The target is a DUF2922 domain-containing protein from Clostridiaceae.

Target sequence: MSKDLVMYFMDQDRKKVSLRLKDVKADITQVEVEELMDLIMQKNIFKLSAADIVTKDRAEIISSSVEQFKF

Starting minibinder sequence: SDLLNVLIIVYRDSKDKLKVAIIFVYKDGDIVADPYPATKDEKNNSITLDEKSEYDIEIIIDDDGELIVKIGDDEFDGIKIL

All structures here, and all verdicts on whether an edit strengthens, weakens or preserves binding, are computed rather than measured.

## Step 1: K19M + A21S

Both edits fall in the binder's second strand, where K19 has no stable contact with the target and A21 only grazes target L21. The pair is predicted to improve binding and is carried forward.

M19 and S21 engage the target no more than their predecessors. Elsewhere, binder S14 gains a backbone hydrogen bond with target D23 and binder I31 meets target F46, while binder D34 loses its salt bridge to target K22. The benefit may be indirect, and neither edit can be credited alone.

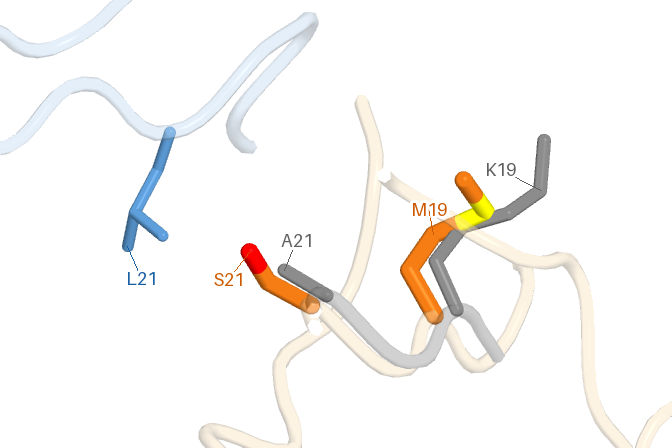
K19M + A21S near target L21, with old side chains in gray, new ones in orange and the target in blue. In every panel, a dashed line is a polar contact in that particular model; the text goes by what most predictions agree on, which may be fewer bonds.

## Step 2: D77Y

Binder D77, in the seventh strand, rests against target K43. Replacing it with tyrosine brings a large predicted loss, so D77 stays.

Y77 finds no lasting partner, and the binder also loses packing on target I45 and F46 and a backbone hydrogen bond with target K25. A small, negative side chain probably suits the neighboring lysine better than a bulky neutral ring.

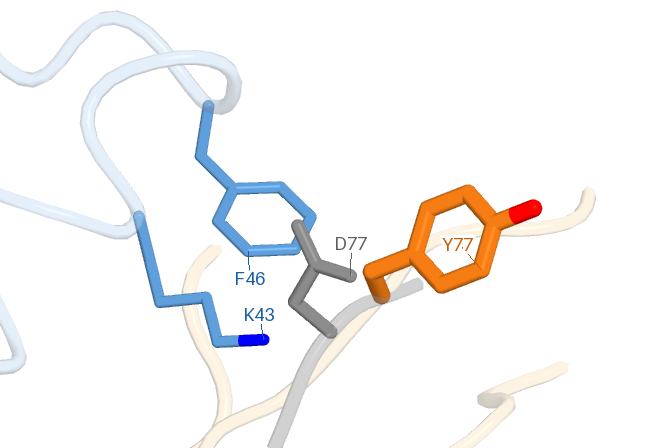
D77Y with target K43 and F46.

## Step 3: N5M

In the binder's first strand, N5 lies against target I45. Methionine here is predicted to impair binding severely and is dropped.

M5 merely brushes target L48 and the binder shifts, bringing its L7 onto target L19 but taking its V25 and I31 off target F46. The contact with I45 may help hold the binder in place.

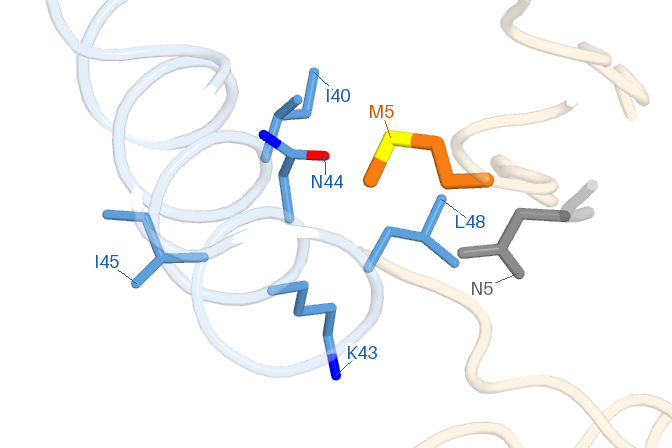
N5M with target I40, K43, N44, I45 and L48.

## Step 4: I31M + I81K

Binder I31, in the third strand, touches target F46, and binder I81, in a loop near the chain's end, touches target L36. The result is a predicted loss, and both isoleucines remain.

M31 contacts target V17 instead, while K81 disengages and leaves target L36 to binder L82. A charged lysine is probably a poor partner for leucine, but either edit could be responsible.

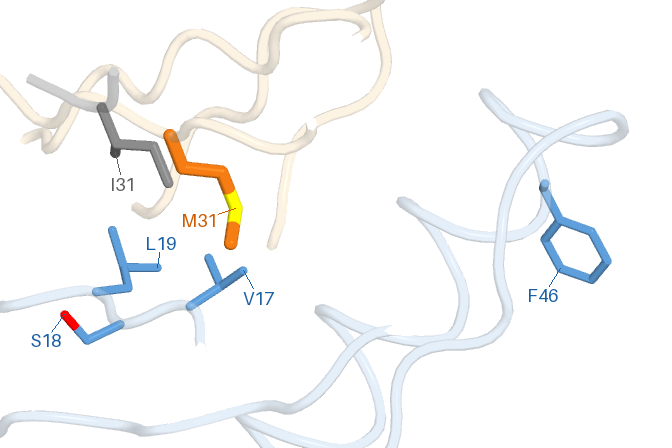
I31M with target V17, S18, L19 and F46.

## Step 5: Y11I

Y11, in the binder's first strand, packs against target L21 and V24 and hydrogen-bonds to the backbone of target K22. With isoleucine the predicted loss is large, and the edit is discarded.

The model cannot place this variant reliably, so its contacts are unknown. Tyrosine's broad ring and hydrogen-bonding hydroxyl may both matter, and isoleucine has neither.

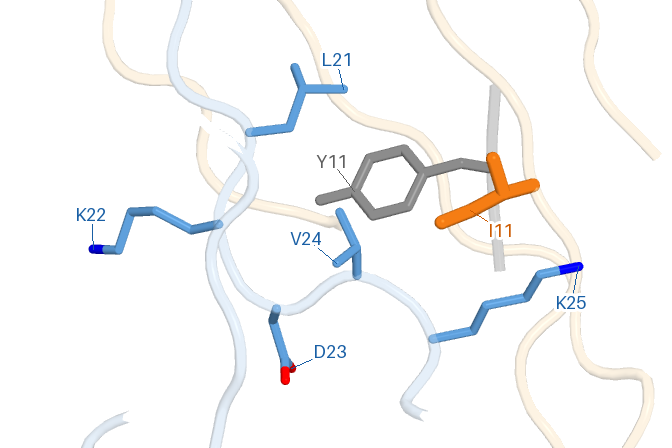
Y11I with target L21 through K25.

## Step 6: I31Y

Binder I31, which sits against target F46, now changes alone. Tyrosine is predicted to impair binding, leaving the design from step 1 as the best design so far.

Y31 keeps F46, reaches target V17 and L19, and forms backbone hydrogen bonds with target S18 and R20. Its strand gains other contacts too, although binder S14 loses its backbone bond with target D23. These contacts do not readily explain the loss: a busier interface need not be a better one.

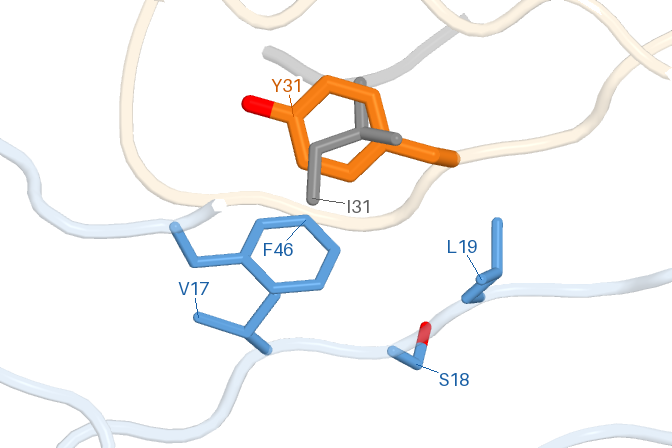
I31Y with target V17, S18, L19 and F46.

## Step 7: Y11Q + R12N

Binder Y11 engages target L21, K22 and V24, and its neighbor R12 pairs backbone to backbone with target K25. Editing both produces a large predicted loss, and neither edit is kept.

Q11 still touches V24 and bonds to the backbone of K25, but gives up L21 and K22. N12 has no stable contact, and binder D13 and S14 lose interactions with target D23. As in step 5, the missing tyrosine is a plausible cause, though R12N may contribute.

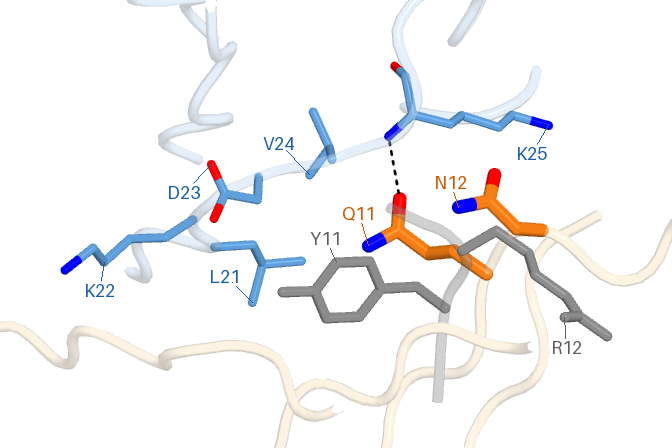
Y11Q + R12N with target L21 through K25.

## Step 8: V25L + K27S

V25, in the binder's second strand, rests on target I45 and F46, whereas binder K27, in a loop, has no regular partner. The pair is predicted to impair binding and is set aside.

L25 meets target L48 instead. Binder L7 moves from target I45 to I40, and binder I31 leaves target F46. Leucine may be too long for this spot, although its effect is not isolated.

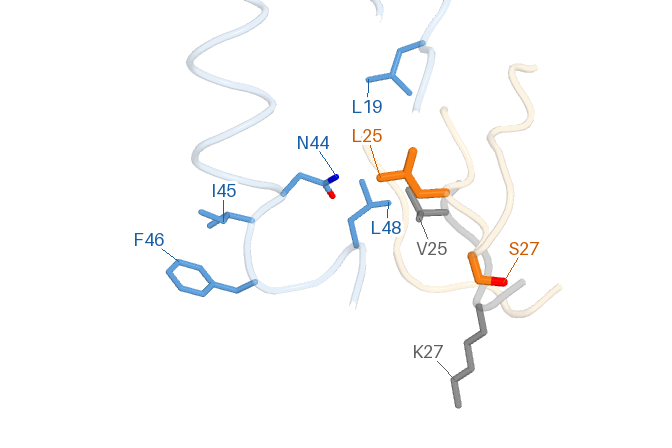
V25L + K27S with target L19, N44, I45, F46 and L48.

## Step 9: L4K + S14V

Binder L4, in the first strand, contacts target L48. Binder S14, in the following loop, hydrogen-bonds with target D23, including backbone to backbone. A large predicted loss rules this pair of edits out.

K4 keeps L48 and adds a hydrogen bond to the backbone of target K47, but V14 only skims target D23 through A26. Losing the polar attachment to D23 seems the likelier cause, though the edits cannot be separated.

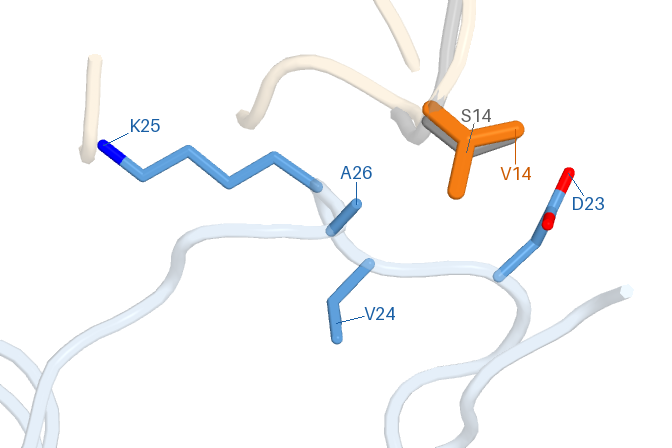
S14V with target D23, V24, K25 and A26.

## Step 10: L4F + I8A

Binder L4 lies on target L48, while I8, in the same binder strand, makes no lasting contact. Together the edits give a predicted gain, and this becomes the best design so far.

F4 leans on target K47, and A8 stays out of the interface. The ring may suit the hydrocarbon stretch of the lysine side chain, but an indirect benefit from A8 is also possible.

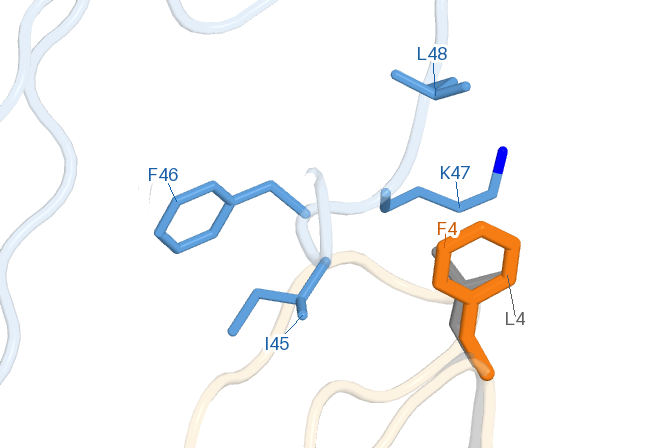
L4F with target I45, F46, K47 and L48.

## Step 11: F4H + N5G

The adjacent binder residues F4 and N5 touch target K47 and I45, respectively. Changing both is predicted to impair binding, so both are retained.

H4 settles against target L48, and G5 has no stable contact. Glycine offers no side chain to I45 and tends to loosen strands, either of which could contribute.

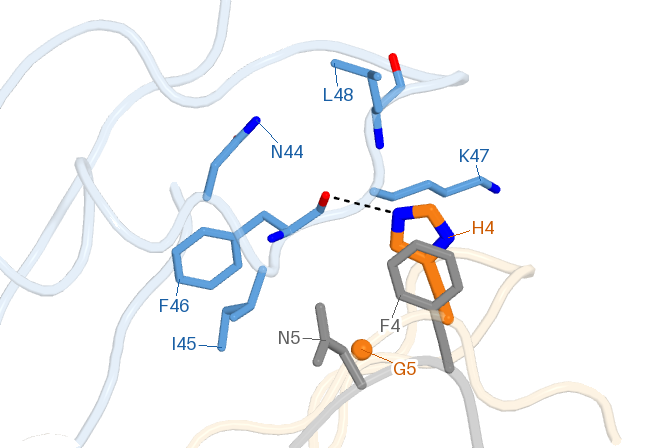
F4H + N5G with target N44 through L48.

## Step 12: I9N + V25Q

I9, in the binder's first strand, nestles among target L21, L36 and I40, and binder V25 contacts target I45. The edits lead to a large predicted loss and are discarded.

No trustworthy arrangement of the complex emerges. Both edits put polar amides against hydrophobic surface, where they would probably shed water without finding replacement hydrogen bonds.

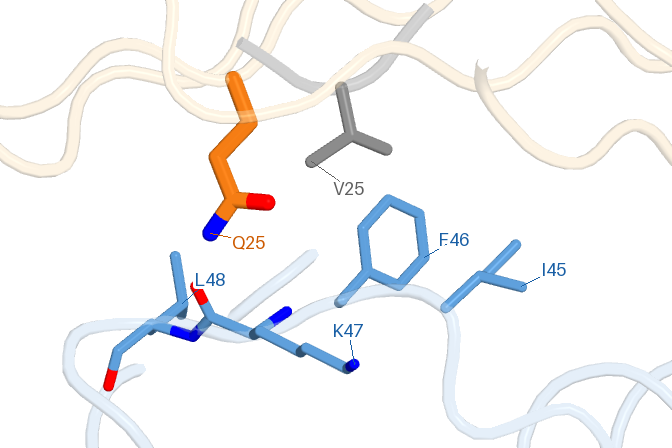
V25Q with target I45, F46, K47 and L48.

## Step 13: N5G

Glycine again replaces binder N5, which touches target I45, this time with binder F4 intact. Binding is predicted to suffer greatly, and N5 stays.

G5 is disengaged, binder V25 also loses I45, and F4 slides from target K47 to L48. This isolates the cost of glycine, probably a mix of lost packing and added flexibility. The milder loss in step 11 suggests that F4H softens the damage, though the contacts do not show how.

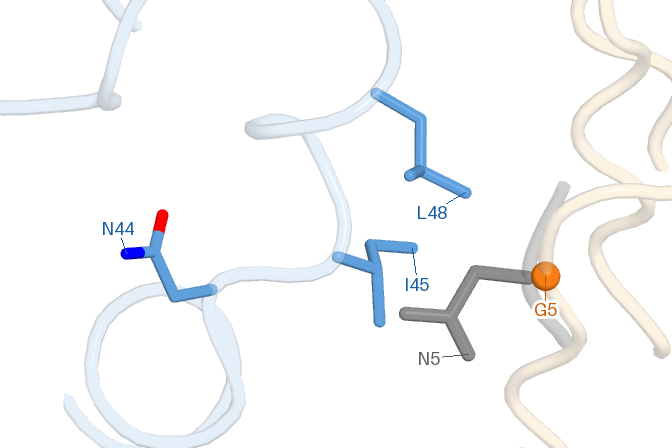
N5G with target N44, I45 and L48.

## Step 14: N5W

Next, binder N5, the partner of target I45, becomes the largest residue. The outcome is a predicted loss, and tryptophan is not adopted.

W5 preserves the I45 contact, which may be why it costs less than methionine or glycine alone. Its bulk seems to disturb its neighbors, however, since binder V25 moves from target I45 to L48.

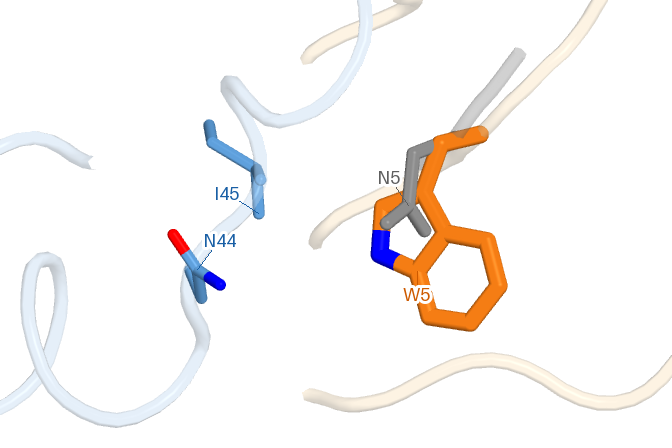
N5W with target N44 and I45.

## Step 15: L7I

From the binder's first strand, L7 reaches target I40 and K43 in a helix and I45 in the loop beyond. Its isomer is predicted to impair binding, so leucine remains.

I7 holds K43 and I45 but misses I40, as does binder I9 now. Branching closer to the backbone probably fits less well, so shape appears to matter even when size and hydrophobic character are conserved.

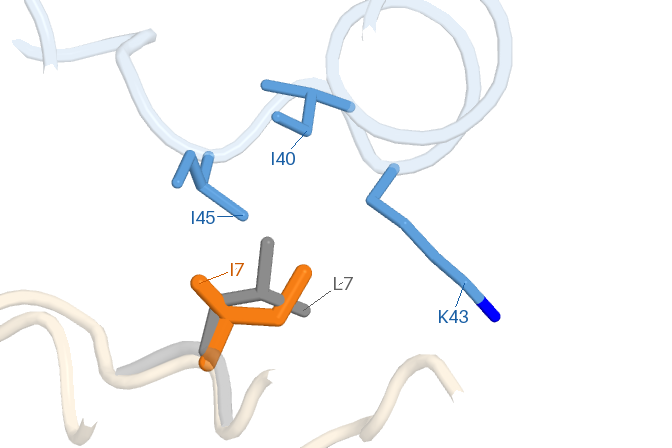
L7I with target I40, K43 and I45.

## Step 16: I81F

In the binder's terminal loop, I81 touches target L36. Phenylalanine is predicted to improve binding and joins the best design so far.

F81 keeps L36 and extends to target L21, I28 and E32, while binder F4 adds target L48. The larger ring likely fills a mostly hydrophobic patch that isoleucine only partly covers, consistent with lysine finding no hold there in step 4.

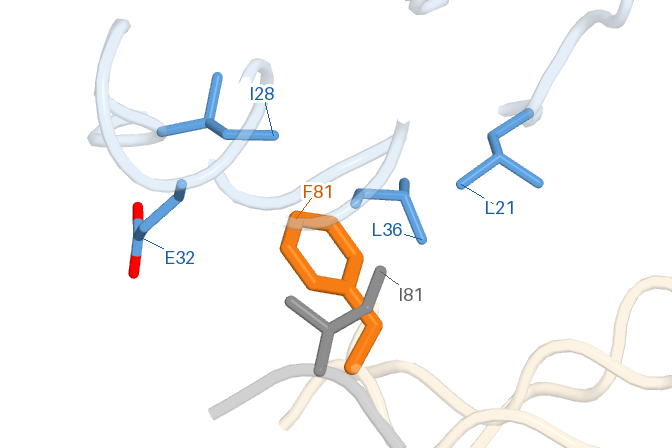
I81F with target L21, I28, E32 and L36.

## Step 17: N5D + I71L

Binder N5 now both packs against target I45 and hydrogen-bonds to its backbone. Binder I71, in the sixth strand, has no stable target contact. Predicted binding is essentially unchanged, and the edits are not carried forward.

D5 keeps the packing without the hydrogen bond, and L71 remains uninvolved. Elsewhere, binder R12 gains a backbone bond with target K25, while some packing on target I40 and F46 is lost. Aspartate's resemblance to asparagine suggests that size matters more here than the hydrogen bond, though compensation is possible.

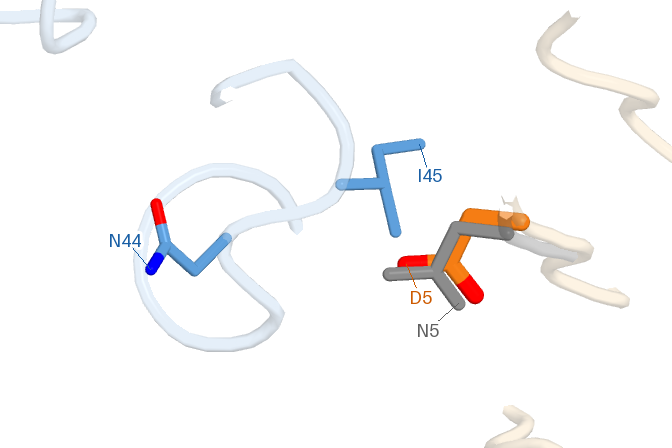
N5D with target N44 and I45.

## The resulting design

The best design overall comes from step 16. It carries L4F + I8A + K19M + A21S + I81F and is predicted to bind far better than the start, with a confidently modelled interface.

Final sequence: SDLFNVLAIVYRDSKDKLMVSIIFVYKDGDIVADPYPATKDEKNNSITLDEKSEYDIEIIIDDDGELIVKIGDDEFDGIKFL

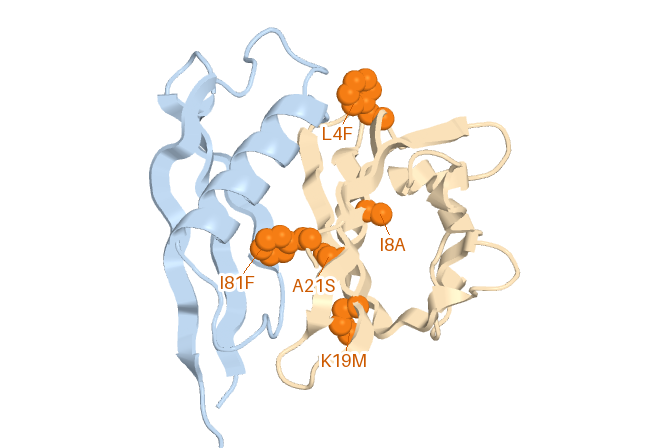
The final complex, with the target in pale blue, the binder in pale orange and side chains that differ from the start as orange spheres.

## What this target wants

The predictions favor well-fitted hydrophobic side chains against target L21, the helix from L36 to K43, and the loop at I45 and F46. The binder supplies L7, I9, V25, I31 and the untested I79, with an aromatic ring at position 81 extending the coverage. Phenylalanine also appears to suit binder position 4, although its gain comes paired with I8A.

Around this core, the predictions favor binder Y11 against target K22 and V24, binder S14 hydrogen-bonded to target D23, and binder D77 beside target K43. Binder position 5 does best with a compact asparagine, or perhaps aspartate, against target I45.

In the binder, they argue against polar or charged residues in the hydrophobic core, glycine or large side chains at position 5, isoleucine at 7, removing the tyrosine at 11, and extra bulk at 25, 31 or 77.